Client: The target is an acyl-CoA thioesterase from a Candidatus Lokiarchaeota archaeon: MSDLKDNFVKRLLSVKDSIKVKVRFDDTDAMGVVHFKNYLIYLDDGFVAFMNQIENPVEIAVVKEGIVFPVKKIDIVYENFAKFGDYIIVNTQIKEVGKSSITFLHQMYRKSDNALLAKVECIRLIMNLQTKELLNAQKFLTKYV

The starting design is a 64-residue minibinder: SALERLFKKLGLSPEQQELLTRLMERRARRQVRRTDYVDSRNPEEAVAAMMERQARRYLRYLAR

Modelled complex:
């Protein structure tokens, strides 16, 4: 019985999602380089897209079940700069499923030359919005299995 | 519309419908700005189209 859920979670560790983001002028600072804060927006877009791909949309979880995913920790290393007019490929995958958390890996590349722009590890909690209680991550991920 | 069908499928209260609409609109606005999905005539029409697309995706999810 629980073997189906365990296998599903293991398969989620192999799922990768990819989105393409166009760098807009408003994303950049005076030197035409993407302001570092906008990489946080890109990783959040990657998170939402990943959750859609595994058929567990963030907006539905919030509205129907009152479940939110606050960020506990972000570890980001910037390797190269992106500029106005660049396209950024944001790859998202689950690195680890904790007790009440999911660690996401986001890797961001400049589309034109595949240069690594940033590598992100983002730990998100699974929390009931009203009670502030932490929820079991595996149970949340497998609630429809 | 797909959004109206989604509200019915989920059995949402008016307050939940308003919240879901606001969340989906916020997401749609970010996606329209961050991709090549741009309606040259009216940005609001592009946002609405994206919201309909998102709603269709969610309906497929719920159909399992």
């Amino acid at each position: 019985m629980s073997d189906l859920k365990d296998n599903f979670v293991k398969r989620l560790l192999s799922v990768k999602d990819s989105i393409k983001v166009k760098v807009r002028f408003d994303d950049t600072d005076a030197m035409g380089v993407v302001h570092f804060k906008n990489y946080l927006i890109y990783l959040d877009d990657g998170f939402v897209a990943f959750m859609n791909q595994i058929e567990n949309p963030v907006e539905i979880a919030v509205v129907k079940e009152g479940i939110v995913f606050p960020v506990k920790k972000i570890d980001i290393v910037y390797e190269n700069f992106a500029k106005f007019g660049d396209y950024i490929i944001v790859n998202t995958q689950i690195k680890e499923v904790g007790k009440s958390s999911i660690t996401f890996l986001h890797q961001m590349y400049r589309k034109s030359d595949n240069a690594l722009l940033a590598k992100v590890e983002c730990i998100r909690l699974i929390m009931n919005l009203q009670t502030k209680e932490l929820l079991n991550a595996q149970k949340f991920l497998t609630k429809y299995v | 519309s797909a959004l109206e069908r989604l509200f019915k499928k989920l059995g949402l209260s008016p307050e939940q419908q308003e919240l879901l609409t606001r969340l989906m609109e916020r997401r749609a606005r970010r996606q329209v700005r961050r991709t090549d999905y741009v309606d040259s005539r009216n940005p609001e029409e592009a946002v609405a189209a994206m919201m309909e697309r998102q709603a269709r995706r969610y309906l497929r999810y719920l159909a399992r």

Where do they meet?

Consultant: The binder's second helix runs across a hydrophobic patch, target I60, V62 and V63, past acidic D44, D45 and E59, and ends near target V21, K22 and R24. Its third helix lies against target E55 and P57. Every structure here is computed, and every verdict on binding comes from those predicted interfaces, not from measurement.

Client: The first round is R33K+R57Q. Binder R33 hydrogen-bonds through its backbone to target R24, while binder R57 grazes target N52. What happens?

Consultant: The pair scores level with the starting design, which remains the baseline. K33 keeps the backbone bond and rests against target R24; Q57 finds no lasting partner. Neither arginine side chain seems essential here.

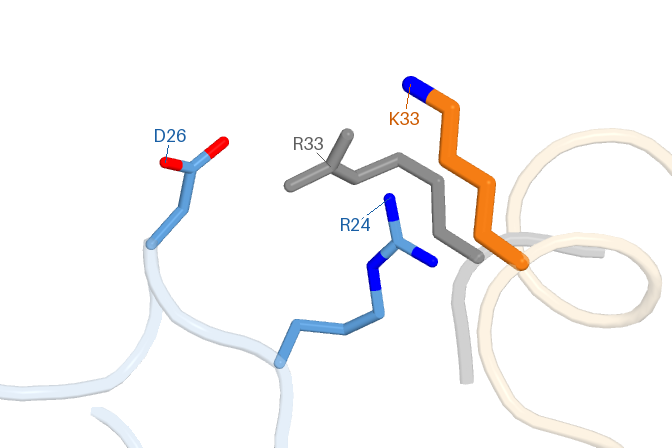
R33K near target R24 and D26, with the old side chain gray, the new one orange and target residues blue. Only one of the repeated predictions is pictured each time, with dashes for its possible hydrogen bonds; the discussion ignores those that don't recur across predictions.

Client: What about L23V? That leucine sits in the second helix, against target E59 and V62.

Consultant: It is a far poorer predicted binder, with no reliable placement on the target. Valine probably falls short of the patch, and its branching suits helices less well.

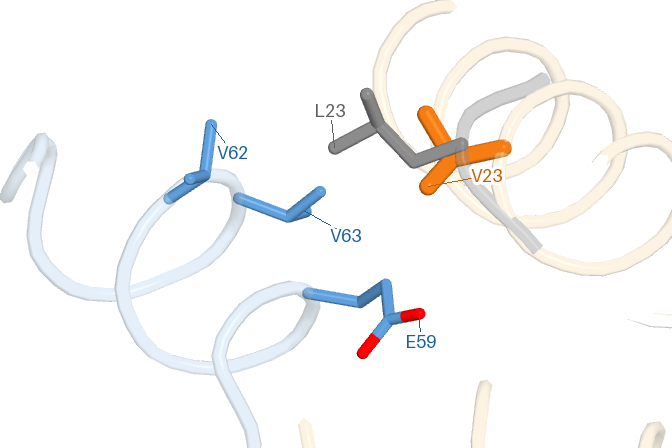
L23V beside target E59, V62 and V63.

Client: And L19F, a turn earlier, where leucine touches target V63?

Consultant: That scores below the baseline, and the binding mode becomes uncertain. A rigid ring may fit poorly against that valine.

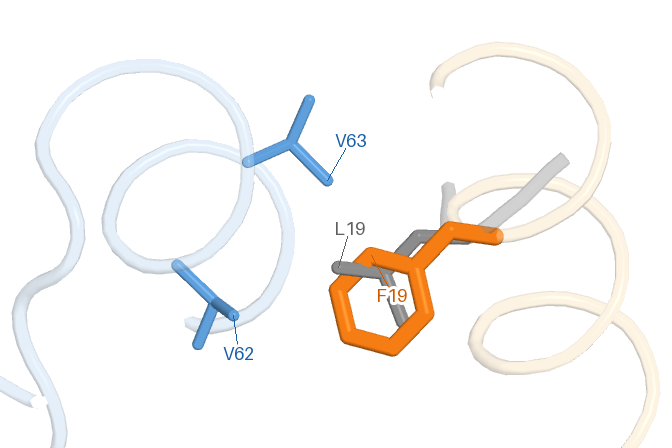
L19F beside target V62 and V63.

Client: Next is R34Y+Y61I. Binder R34 lies on target V21 and pairs backbones with K22; Y61, in the third helix, covers target E55 and P57.

Consultant: By the model, this is much less likely to bind. No dependable complex emerges, and this round cannot separate the two mutations.

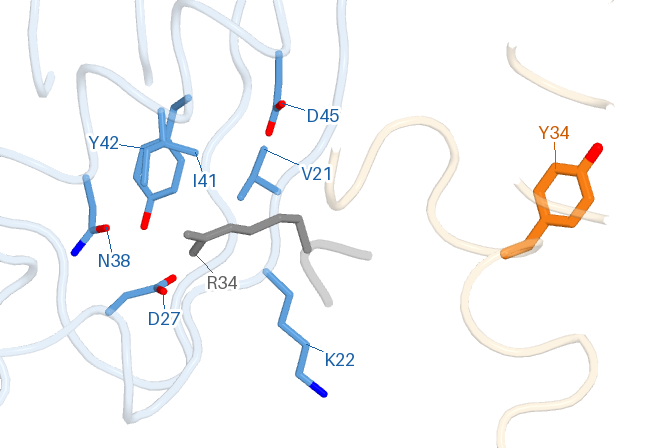
R34Y overlaid on the baseline pose, near target V21, K22, D27 and D45.

Client: How does L23K do, replacing the leucine against target E59 and V62?

Consultant: It is predicted to weaken binding, and leaves the pose in doubt. Lysine could in principle pair with target E59, but leucine's hydrophobic contact seems to matter more.

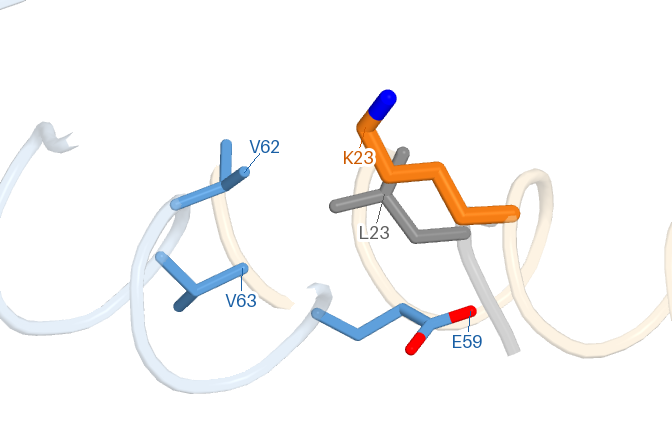
L23K beside target E59, V62 and V63.

Client: Binder L20 nestles among target E59, I60 and V63. What does L20F do?

Consultant: It is expected to reduce affinity. The ring touches the same residues, while target D45 trades its salt bridge with binder R27 for one with R34. Perhaps the stiffer side chain nudges the helix.

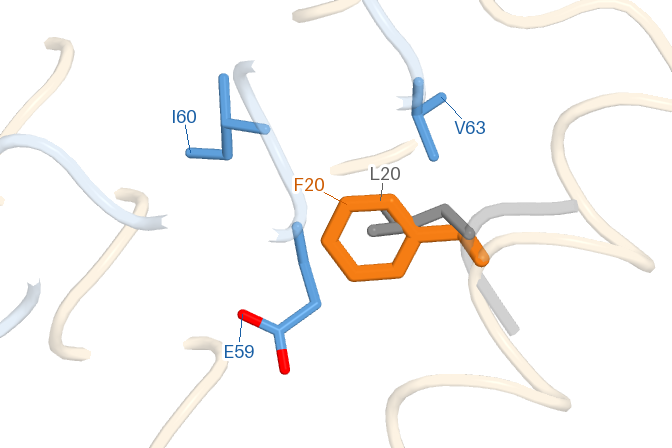
L20F among target E59, I60 and V63.

Client: Then L23H+R34Y, changing the leucine on target E59 and V62 and the arginine on target V21 and K22?

Consultant: This scores far below the baseline, without a trustworthy pose. Either mutation could be responsible, though R34Y is now common to two large drops.

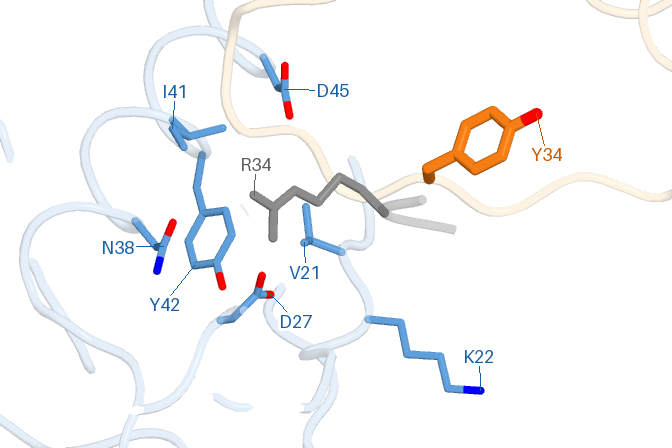
R34Y from this pair, overlaid on the baseline pose near target V21, K22 and D45.

Client: In the loop after the second helix, D36 forms a salt bridge with target K22 and both touches and hydrogen-bonds to target Y87. What of D36S?

Consultant: It is a poorer predicted binder. Serine keeps the hydrogen bond but loses the packing and the charge pairing, a likely cause. Binder R27 also loses its bridge to target D45.

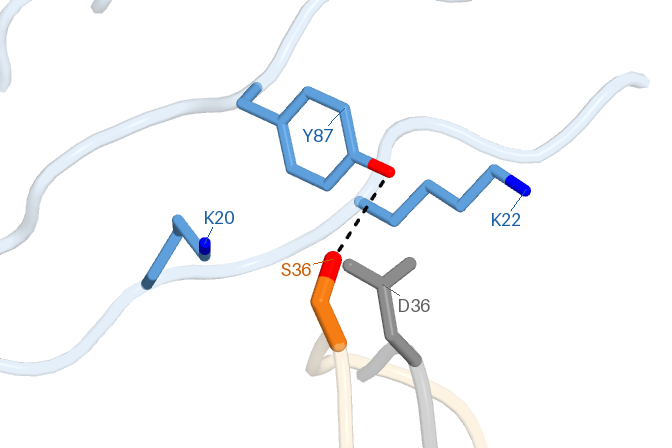
D36S near target K20, K22 and Y87.

Client: How about L20M, at the leucine touching target E59, I60 and V63?

Consultant: It is predicted to strengthen binding and becomes the baseline. Methionine keeps those partners, and binder Y58 gains a hydrogen bond to target N52. A flexible, unbranched chain probably settles into this patch more easily than leucine or a ring.

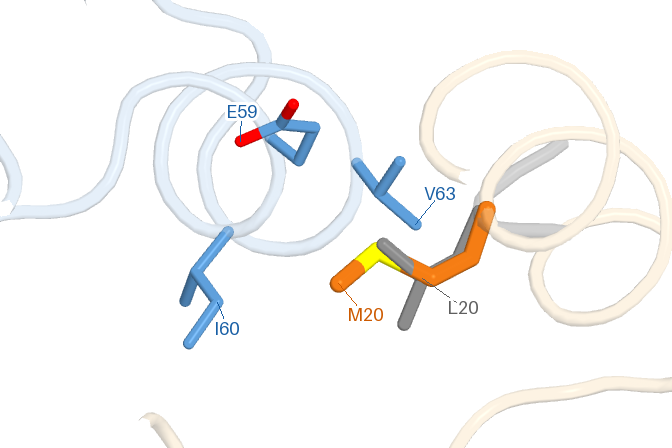
L20M among target E59, I60 and V63.

Client: Now D36V+Y61N. Binder D36 contacts target K22 and Y87; Y61 covers target N52, E55 and P57, hydrogen-bonding to the N52 backbone.

Consultant: Affinity is expected to fall sharply, and the model cannot place the binder with confidence. Losing a charge at one position and a broad ring at the other could each contribute.

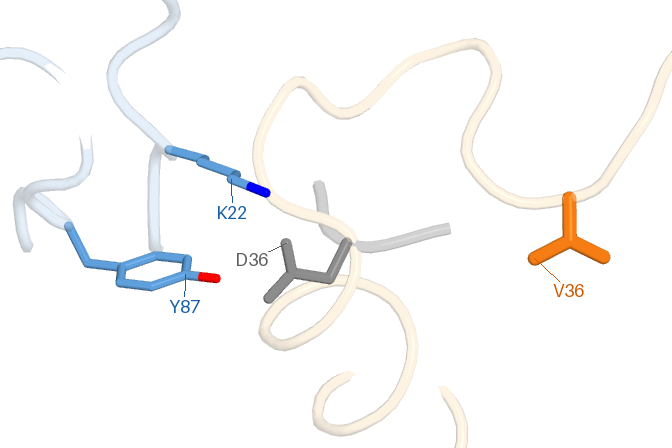
D36V overlaid on the baseline pose, near target K22 and Y87.

Client: And V32I? That valine, late in the second helix, only brushes target R24.

Consultant: Predicted binding is essentially unchanged, so V32 stays. Isoleucine is just as peripheral, and the loss of binder R33's salt bridge to target D26 has little apparent cost.

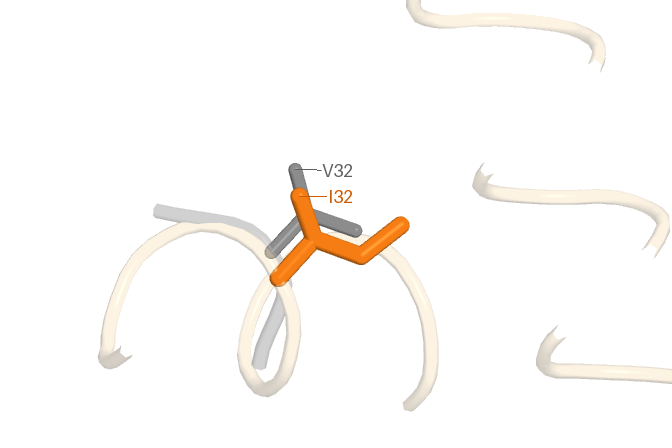
V32I, with no target residue close enough to draw.

Client: What does M20W do, where methionine meets target E59, I60 and V63?

Consultant: It makes a much poorer predicted binder, with no convincing pose. Together with the phenylalanine result, this suggests little room for aromatic bulk.

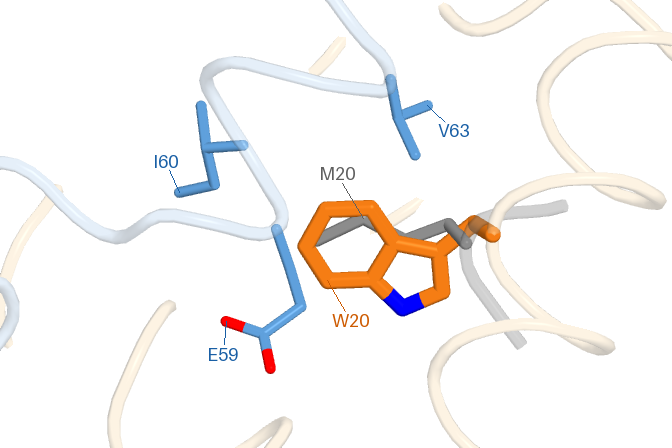
M20W beside target E59, I60 and V63.

Client: Next, R33Y+Y61I. Binder R33 has its backbone bond to target R24 and a salt bridge to D26; Y61 still covers target N52, E55 and P57.

Consultant: The pair scores above the baseline and is carried forward. Y33 keeps the backbone bond and lies against target R24, while I61 holds target E55 and P57. Binder R57 now bonds to the target's N52 backbone, and Y58 loses its bond to N52. Neither mutation earns sole credit, but I61 is evidently tolerable, which casts more suspicion on R34Y earlier.

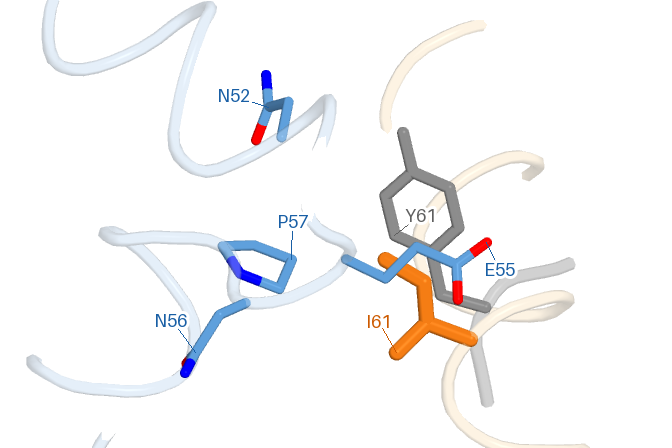
Y61I near target N52, E55, N56 and P57.

Client: Y58, in the third helix, rests on target P57 and I60 and hydrogen-bonds to E59. How does Y58S fare?

Consultant: It is far less likely to bind, by the model. Serine hardly reaches target P57 and I60, so the lost ring presumably leaves a gap.

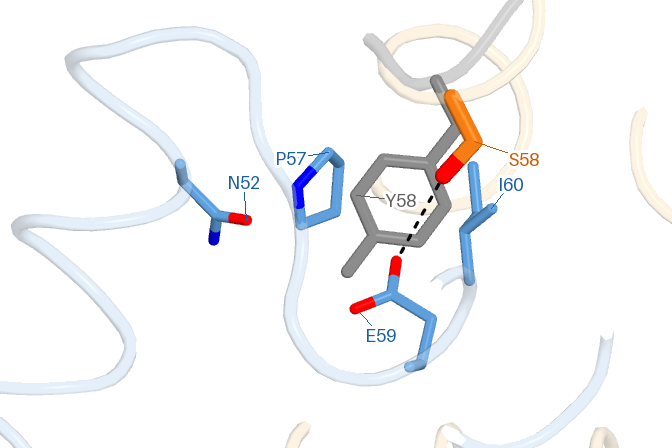
Y58S near target N52, P57, E59 and I60.

Client: And R30N, at the second-helix arginine that forms a salt bridge with target D45?

Consultant: That is predicted to weaken binding greatly, and no pose is reliable. Short, neutral asparagine probably cannot replace arginine's reach and charge at this acidic spot.

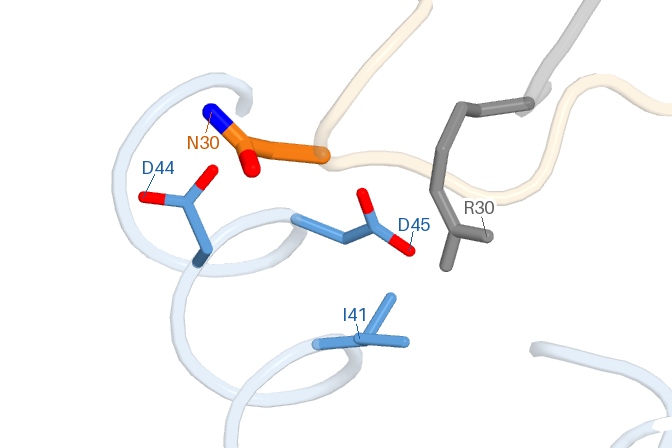
R30N overlaid on the baseline pose, near target I41, D44 and D45.

Client: What about R27K+R34H? Binder R27 bridges to target D44 and E59 and touches V48. Binder R34 contacts target V21 and K22 and bridges to D27.

Consultant: The pair scores far below the baseline, and the binder shifts. K27 merely touches target E59, and H34 skims target K20. Binder L10, L12 and Q16 lose contacts with target V63 and K64, despite new packing by binder L19 and L23. The lost salt bridges may have held the helix in register, but the blame cannot be divided.

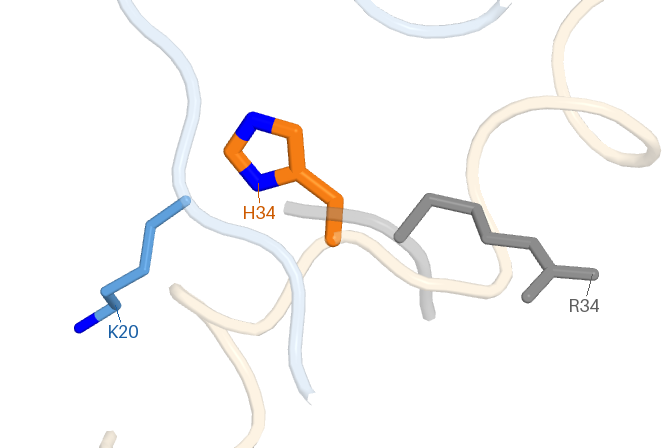
R34H near target K20, with the old binder laid onto the new pose.

Client: Then I61V, at the isoleucine on target E55 and P57?

Consultant: It is expected to reduce affinity. Valine keeps both partners and adds target Y144, but the pose moves and binder Y33 no longer lies against target R24. The shorter side chain may draw the binder into a less favorable position.

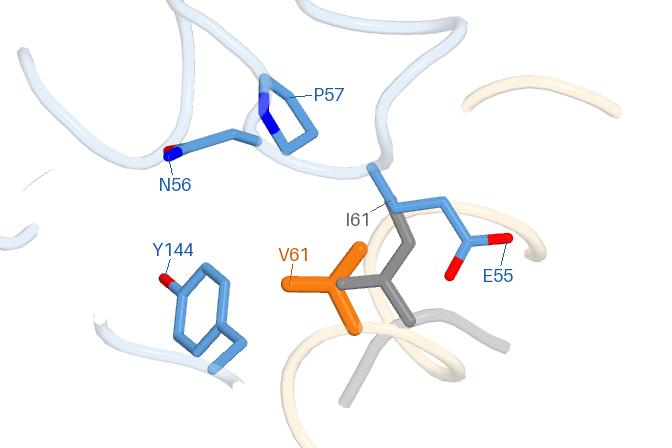
I61V near target E55, N56, P57 and Y144.

Client: T35 begins the loop after the second helix and makes only glancing contact with target K20 and K22. What does T35G do?

Consultant: It gives a better predicted binder, and the new baseline. Glycine itself scarcely meets target R24, but binder Y33 gains packing and a hydrogen bond with target D27, and binder R34 gains a salt bridge to target D45. Glycine's backbone freedom plausibly lets these neighbors settle.

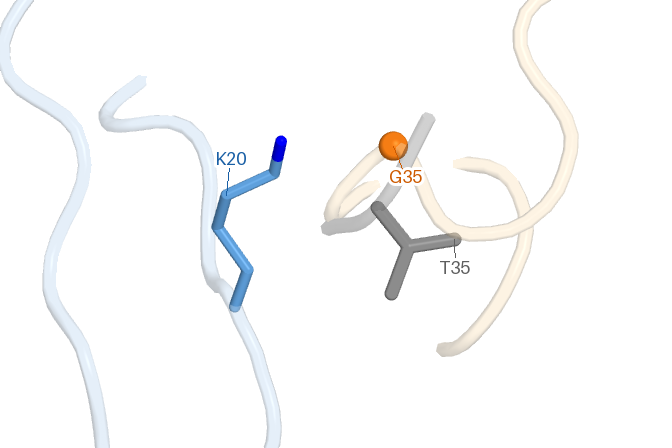
T35G near target K20.

Client: And Y58F? The tyrosine now hydrogen-bonds to target N52 and E59, and lies on P57, E59 and I60.

Consultant: It scores about the same, so Y58 stays. Phenylalanine keeps the packing without the hydrogen bonds. Set beside serine, this suggests the ring matters more than the hydroxyl.

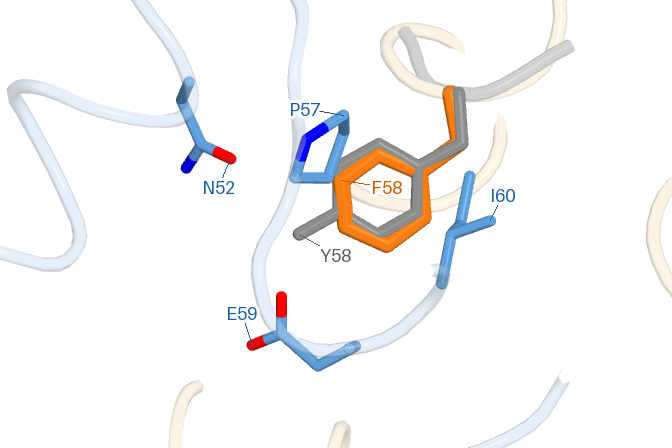
Y58F near target N52, P57, E59 and I60.

Client: Which design comes out best overall?

Consultant: The one carrying L20M+R33Y+T35G+Y61I, a far better predicted binder than the start, with a confidently modelled interface: SALERLFKKLGLSPEQQELMTRLMERRARRQVYRGDYVDSRNPEEAVAAMMERQARRYLRILAR

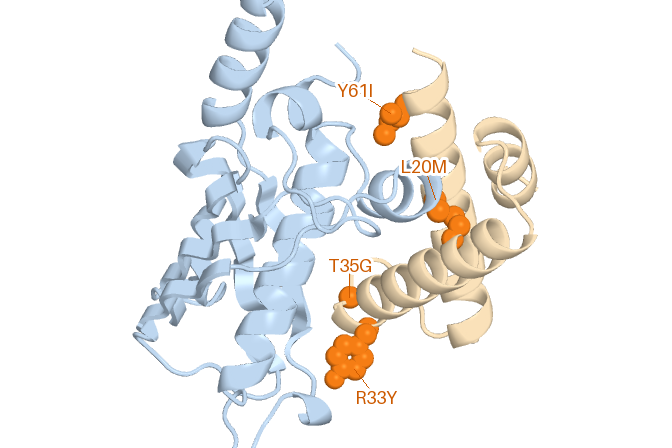
The final complex, with the target pale blue, the binder pale orange and side chains that differ from the start as orange spheres.

Client: So what does this target want from a binder?

Consultant: Around target I60, V62 and V63, the predictions favor nonaromatic hydrophobic side chains: leucine at binder positions 19 and 23, methionine at 20. Around target P57, they favor a ring at binder 58 and isoleucine over valine at 61. They favor arginine at binder 30, facing target D45, and support keeping binder R27 and R34, though those change only in paired mutations. Near target R24 and D27, they favor glycine at binder 35, with Y33 supported only alongside I61, and aspartate over serine at 36. They disfavor rings at binder 19 and 20, a smaller or charged residue at 23, and short polar replacements at 30 and 58.